# Side-chain replacements in a minibinder against a Xanthomonas DUF4065 protein

The target was the DUF4065 domain-containing protein from Xanthomonas vasicola.

Target sequence: MAYSPSTIANYFLEKASQEGRALTPMQLIKLVYIAHGWHLGYMGQPLINEQVQAWKYGPVIKSLYDRVRQFGSGAVQGLLSPSPFPWLSETKVDANAASLLESVWKSYAGFSGVQLSAMTHMEETPWSIAWHQQGGRNMYFAPIDNALIKEHYQAKIREMKAQAANAASVA

Starting binder: MATEKEREIAARGAFKLMYEMAKDTGDPELLKKGRKYFELYKKGEKIDYEAAQKVFEEIYAKVFEKEEKERRR

Predicted starting complex, target first:
Amino acid sequence: MAYSPSTIANYFLEKASQEGRALTPMQLIKLVYIAHGWHLGYMGQPLINEQVQAWKYGPVIKSLYDRVRQFGSGAVQGLLSPSPFPWLSETKVDANAASLLESVWKSYAGFSGVQLSAMTHMEETPWSIAWHQQGGRNMYFAPIDNALIKEHYQAKIREMKAQAANAASVA
Amino acid sequence: MATEKEREIAARGAFKLMYEMAKDTGDPELLKKGRKYFELYKKGEKIDYEAAQKVFEEIYAKVFEKEEKERRR
Repeated sequence: MAYSPSTIANYFLEKASQEGRALTPMQLIKLVYIAHGWHLGYMGQPLINEQVQAWKYGPVIKSLYDRVRQFGSGAVQGLLSPSPFPWLSETKVDANAASLLESVWKSYAGFSGVQLSAMTHMEETPWSIAWHQQGGRNMYFAPIDNALIKEHYQAKIREMKAQAANAASVA
Repeated sequence: MATEKEREIAARGAFKLMYEMAKDTGDPELLKKGRKYFELYKKGEKIDYEAAQKVFEEIYAKVFEKEEKERRR
């Protein structure tokens, strides 16, 4: 099941609140993108129901950017509405998604927004392929295809399994 | 989840990226600060990382705001 970007962002905002931490808009957008990537890698299906865009300096989730840009470089205040229609009930993530989001939080929440951007803006990323190879630099709202994101994160899973196997053999 | 390669790039790539982004802000004070931190980093000199991170967040927000405005037109 795919979720709105705000639903996923609220998971991370609640985690930050529980830990007495703040997230900047940049941290939040990149965490949601990274979670979407890992979900594609592990589950084979999109986490978010919105097309990721390639901007000059990295992947962007437009609806989420629009919601948090008001905070500038400061902390995101409060939770985000998951729907512009208040009579629709808020969707909770399922148990598999929640477990994945927890793991993403533990692994990535300690990085600044600029560090997360460096990770997602480097060579051989889905962003780089979309921007440099698929003509995204000449497009207003260039897509980053989920197939590219999935392949990238599947490769990360294989790397993690290889590293775990090496660590076990030398320990 | 974060791979060893990702951790390495987060440690090394952030200063260069922020200087490149500072060039696009159109803000001469942010450009000066971005250049300063990148030069300190290249020389291996001591950096106040909290102050640098605040500048980096300002640069990032300004570049994305500018890019969003250009894309609306």

Every structure and outcome here came from computation, with nothing measured in an assay.

## Along binder helices 1 and 3

The first mutant combined E65→Q and E70→Y in helix 3. E65 had a backbone hydrogen bond with target Y65, and E70 grazed target Y140. The modelled mutant plausibly bound as well as the baseline, the best design so far (initially the starting binder). Both contacts persisted, and neither seemed to need glutamate.

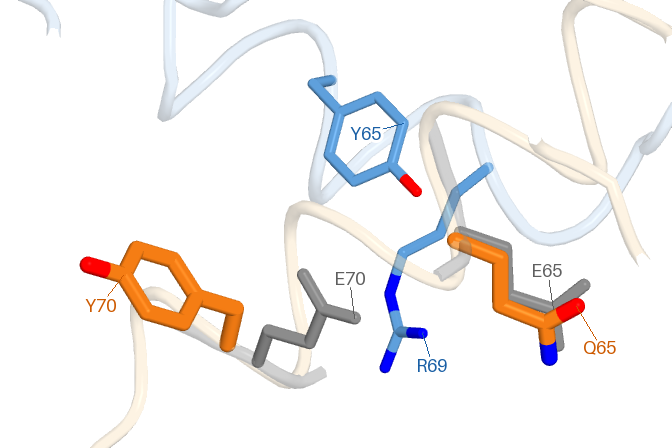
E65→Q and E70→Y near target Y65 and R69, with old side chains gray, new ones orange and target residues blue. In every panel, a dashed line is a polar contact in that particular model; some don't hold up in repeat predictions, and the text doesn't count them.

In helix 1, I9→T and E20→N replaced an isoleucine resting on target A118 and M122 and a glutamate with a backbone hydrogen bond to target Y57. Predicted binding strength seemed level with the baseline. The smaller T9 kept only M122, while N20 preserved the hydrogen bond.

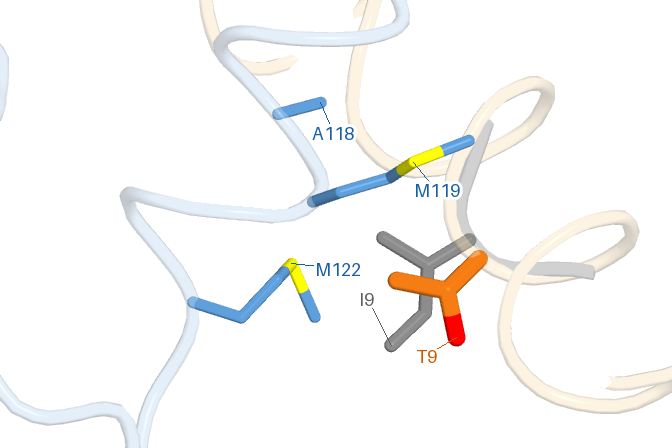
I9→T beside target A118, M119 and M122.

Next came E6→F with R71→V. E6 hydrogen-bonded to target Y108, lay against M119 and formed a salt bridge with K156. R71 rested on target W55 and hydrogen-bonded to the M139 and Y140 backbone. The pair reduced predicted affinity. F6 only brushed K156, V71 shifted to target Y140 and F141, and the binder's first two residues lost their hydrogen bonds to target S107. Shedding polar contacts at both ends may have been too much.

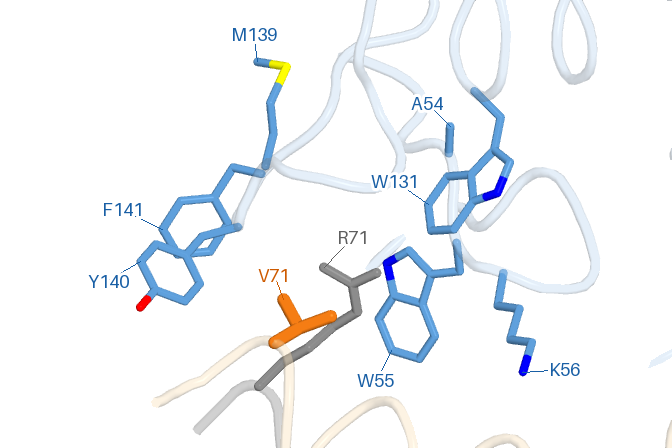
R71→V among target W55, M139, Y140 and F141.

L17→R and E67→I altered a leucine lying against target Y57, S117 and A118, and a glutamate touching target W55 and hydrogen-bonded to the K56 backbone. Computed binding went down. R17 gained a hydrogen bond to target H121 but left Y57, and I67 retained only W55. Loosening the hold on the K56–Y57 loop was a possible cause.

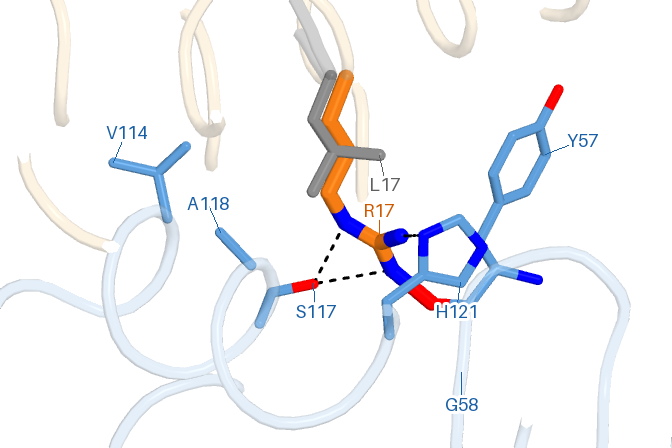
L17→R near target Y57, S117, A118 and H121.

Q53→E was paired with F64→K. Q53 skimmed target S112, whereas F64 nestled against target W55, Y57, V60 and Y65. The predicted outcome was a wash. E53 hydrogen-bonded to the target G113 backbone, and K64 still touched W55 and Y65, its long carbon chain perhaps standing in for part of the ring.

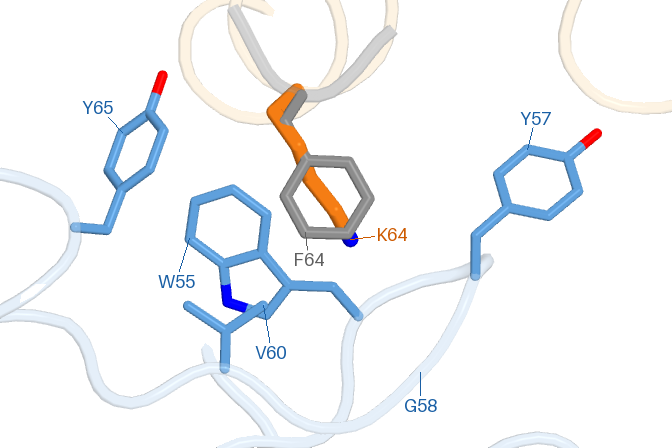
F64→K beside target W55, Y57, V60 and Y65.

## The binder's termini and the patch around target H121

E58→H and R73→F changed residues that only brushed target S73 and Y140, respectively. The mutant showed unchanged binding in the model. H58 stayed marginal and F73 found no steady partner, suggesting that both sat outside the working interface.

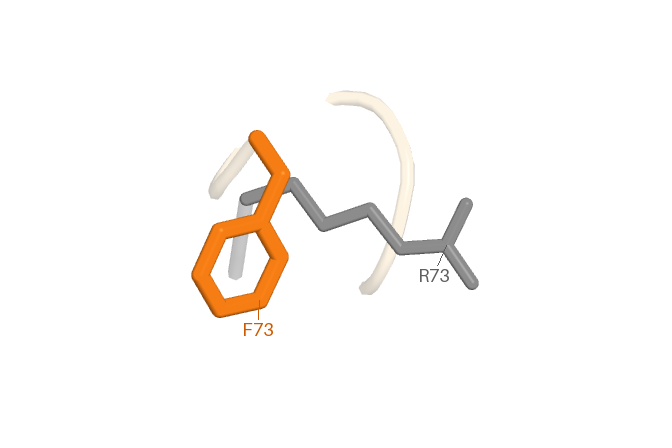
R73→F, with no target residue close enough to draw.

A2→M came with R71→S. A2 touched target Y108 and had a backbone hydrogen bond with S107, while R71 held target W55 and the M139–Y140 backbone. The modelled mutant plausibly bound about the same. S71 gave up those contacts for side-by-side contact with Y140 and F141, and M2 spread over target Y108, F111 and M119. Either the new hydrophobic contact compensated, or the arginine mattered little.

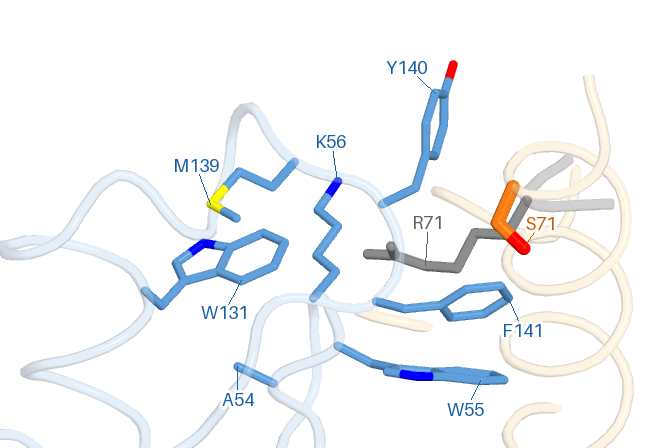
R71→S near target W55, M139, Y140 and F141.

T3→M and L17→Q replaced the threonine against target K156 and the leucine against target Y57, S117 and A118. Predicted binding strength seemed lower than the baseline's. M3 left K156, and Q17 traded all of leucine's partners for H121. As with arginine, a flexible polar side chain may have covered this patch poorly, though the binder's N-terminus also lost contacts.

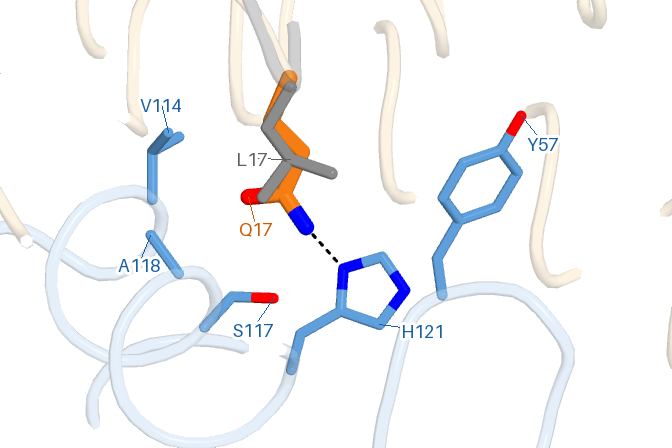
L17→Q near target Y57, A118 and H121.

Further along helix 1, M18→I and M21→F exchanged methionines touching target V114 and Y57, respectively. Expected affinity did not change. Both replacements kept their partners and F21 also reached target H121, so other hydrophobic shapes apparently served equally well.

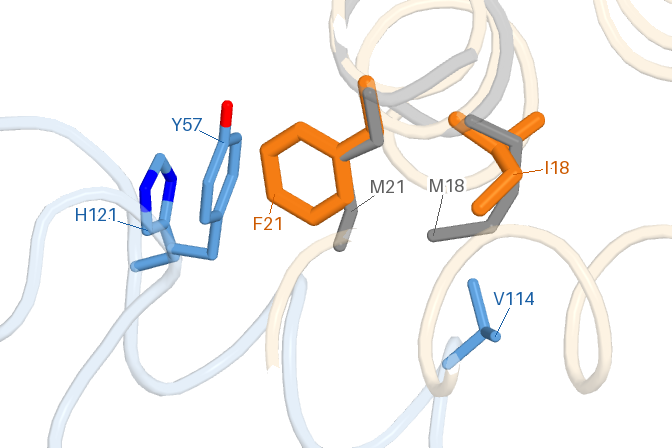
M18→I and M21→F with target Y57, V114 and H121.

L17→Y revisited the leucine on target Y57, S117 and A118, alongside E65→A at the backbone contact with target Y65. Computed binding stayed flat. Y17 kept leucine's partners, added target H121 and hydrogen-bonded to the Y57 backbone, while A65 retained its backbone bond. The ring seemed to fit, but the extra contacts brought no evident benefit.

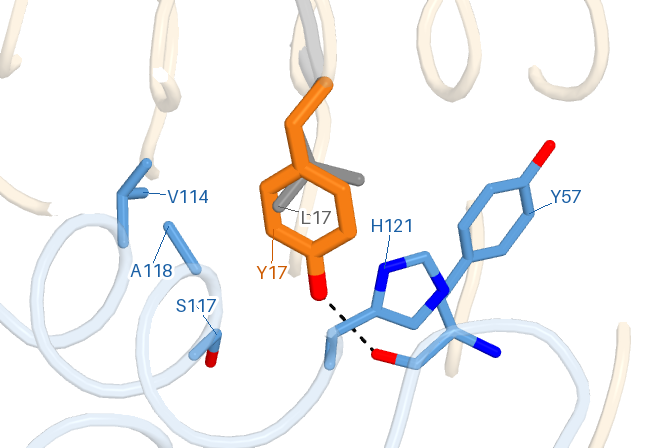
L17→Y among target Y57, S117, A118 and H121.

E6→W removed the glutamate engaging target Y108, M119 and K156, and E58→L changed the residue grazing target S73. The predicted result was neither gain nor loss. W6 made only glancing contacts, and L58 remained peripheral. The salt bridge thus looked dispensable, which argued against blaming its loss alone for the earlier E6→F, R71→V result.

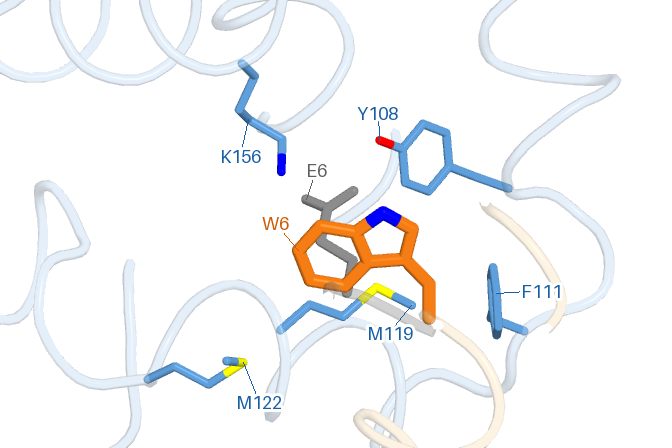
E6→W near target Y108, M119 and K156.

## Helix 3 against target W55 and Y65

F56→L and F64→Q removed one ring from target V114 and another from target W55, Y57, V60 and Y65. The mutant showed much the same predicted binding. L56 kept V114, and Q64, like lysine earlier, kept W55 and Y65. Phenylalanine's wider footprint apparently added little.

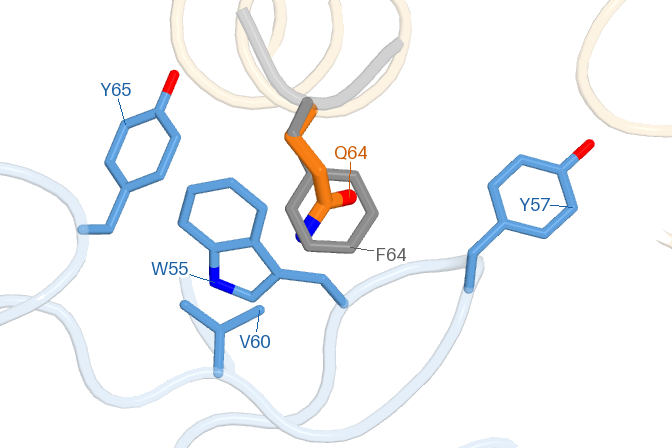
F64→Q beside target W55, Y57, V60 and Y65.

L17→Y then returned with F64→Y, replacing the leucine on target Y57, S117 and A118 and the phenylalanine on target W55, Y57, V60 and Y65. In the model this mutant bound far better, and it became the baseline. Y17 again hydrogen-bonded to the Y57 backbone and touched H121. Y64 kept W55 and Y65, reached target R69 and hydrogen-bonded to target D66. Since L17→Y had been neutral alongside E65→A, the new hydroxyl at 64, well suited to an aspartate partner, was the likelier source, although the tyrosines may have cooperated.

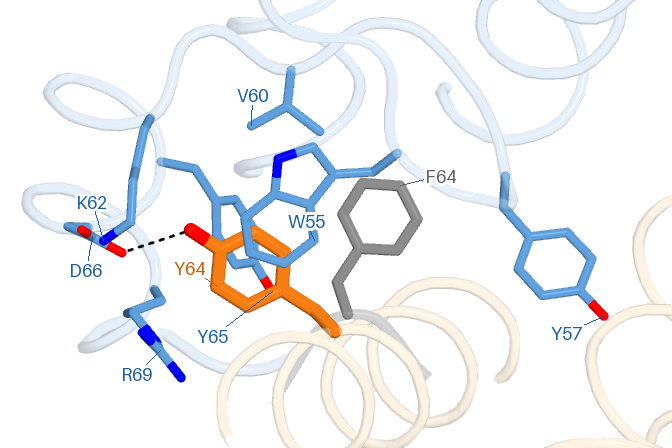
F64→Y with target W55, Y65, D66 and R69.

On that background, Y64→M and R71→H replaced the tyrosine bonded to target D66 and the arginine now bonded to the target A54 and Y140 backbone. Predicted binding strength fell far below the baseline. M64 touched W55, V60 and Y65 but lost D66 and R69, and H71 merely rested on Y140 and F141. Losing the D66 bond probably mattered, though the arginine's share could not be separated.

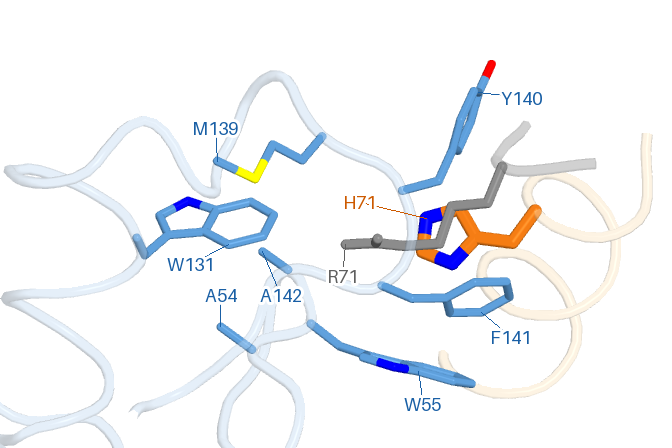
R71→H near target A54, W55, Y140 and F141.

E57→W accompanied Y64→T. E57 hydrogen-bonded to target T24 and the M26 backbone, and Y64 to target D66. Together the replacements lowered expected affinity. W57 spread across target M26, Y65, R69, G72 and S73 without hydrogen bonding, and T64 bonded to Y65 instead of D66. Added bulk apparently could not make up for the original polar contacts.

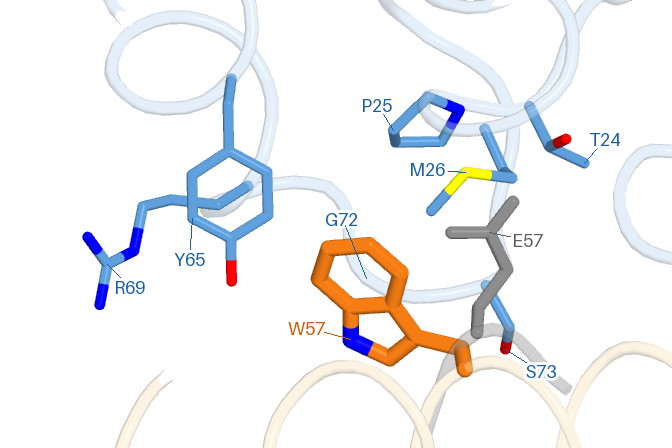
E57→W among target T24, M26, R69 and S73.

## Helix 3 near target M26 and V114

Y49→F and Q53→D changed a tyrosine with no steady target contact and a glutamine hydrogen-bonded to target T24. Computed binding went up, and both were carried into the new baseline. F49 settled against target S112 and Q115, while D53 hydrogen-bonded to the backbone of target G113 and V114. Those residues begin a helix, where free backbone NH groups suit a short carboxylate. Such capping plausibly helped, but neither replacement was tried alone.

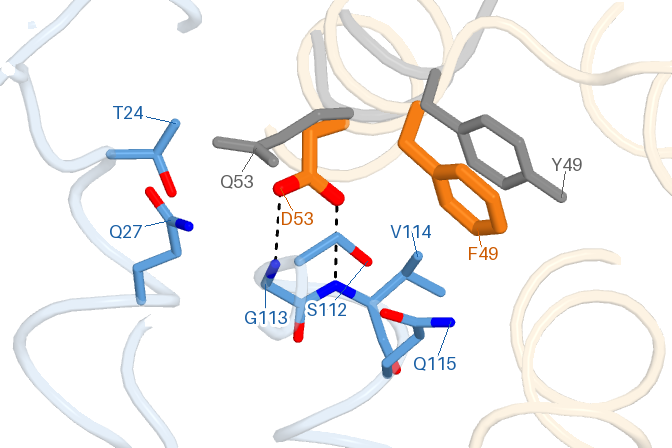
Y49→F and Q53→D by target S112, G113, V114 and Q115.

F56→Y was combined with E57→A. F56 lay against target M26, G113, V114 and S117, and E57 held target T24 and the M26 backbone. The predicted outcome against the baseline was a loss. Y56 kept its partners and added a hydrogen bond to S117, but A57 touched only target S73, pointing to the missing glutamate.

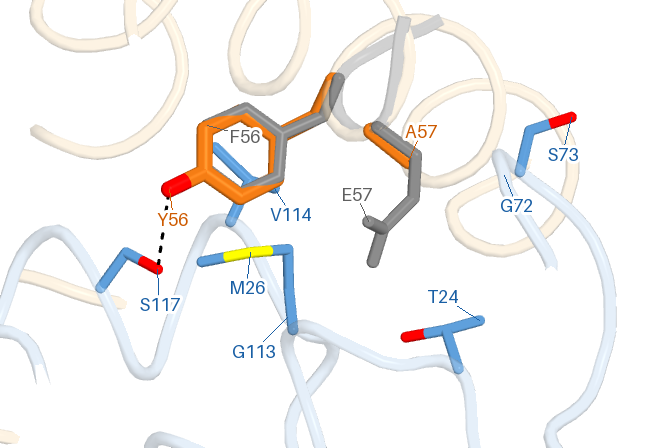
F56→Y and E57→A near target T24, M26, S73 and S117.

F56→Y, at that same site on target M26 and V114, was also paired with I9→V at the contact with target A118 and M122. This mutant showed essentially unchanged predicted binding. V9 kept both partners and Y56 again bonded to S117. With the tyrosine tolerated here, E57→A looked responsible for the previous loss.

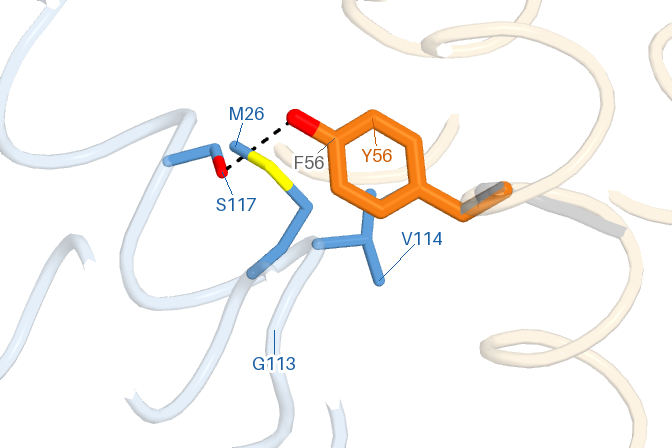
F56→Y beside target M26, G113, V114 and S117.

## The whole interface

The best design carried L17→Y, Y49→F, Q53→D and F64→Y, and was predicted to bind far better than the starting binder.

Final sequence: MATEKEREIAARGAFKYMYEMAKDTGDPELLKKGRKYFELYKKGEKIDFEAADKVFEEIYAKVYEKEEKERRR

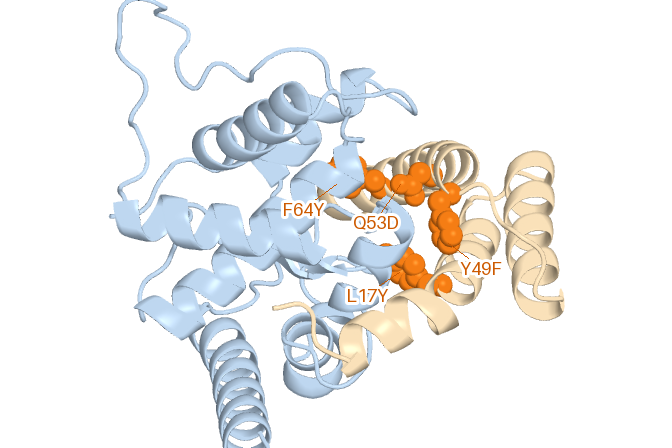
The final complex, with the target pale blue, the binder pale orange and the changed side chains as orange spheres.

The predictions favored side chains that combined close packing with well-placed hydrogen bonds. That meant tyrosine at binder position 64, lying on target W55 and Y65 while reaching D66, and glutamate at 57 for target T24 and the M26 backbone. They also favored F49 together with D53 against target S112–Q115, and leucine or tyrosine at 17 over target S117 and A118.

Binder positions 9, 18, 21 and 56 accepted similar side chains, and 58, 65, 70 and 73 seemed permissive. The replacements to avoid, each judged only within a pair, were arginine or glutamine at 17, alanine or tryptophan at 57, and methionine or threonine in place of Y64. Keeping R71 looked prudent, although its own contribution remained uncertain.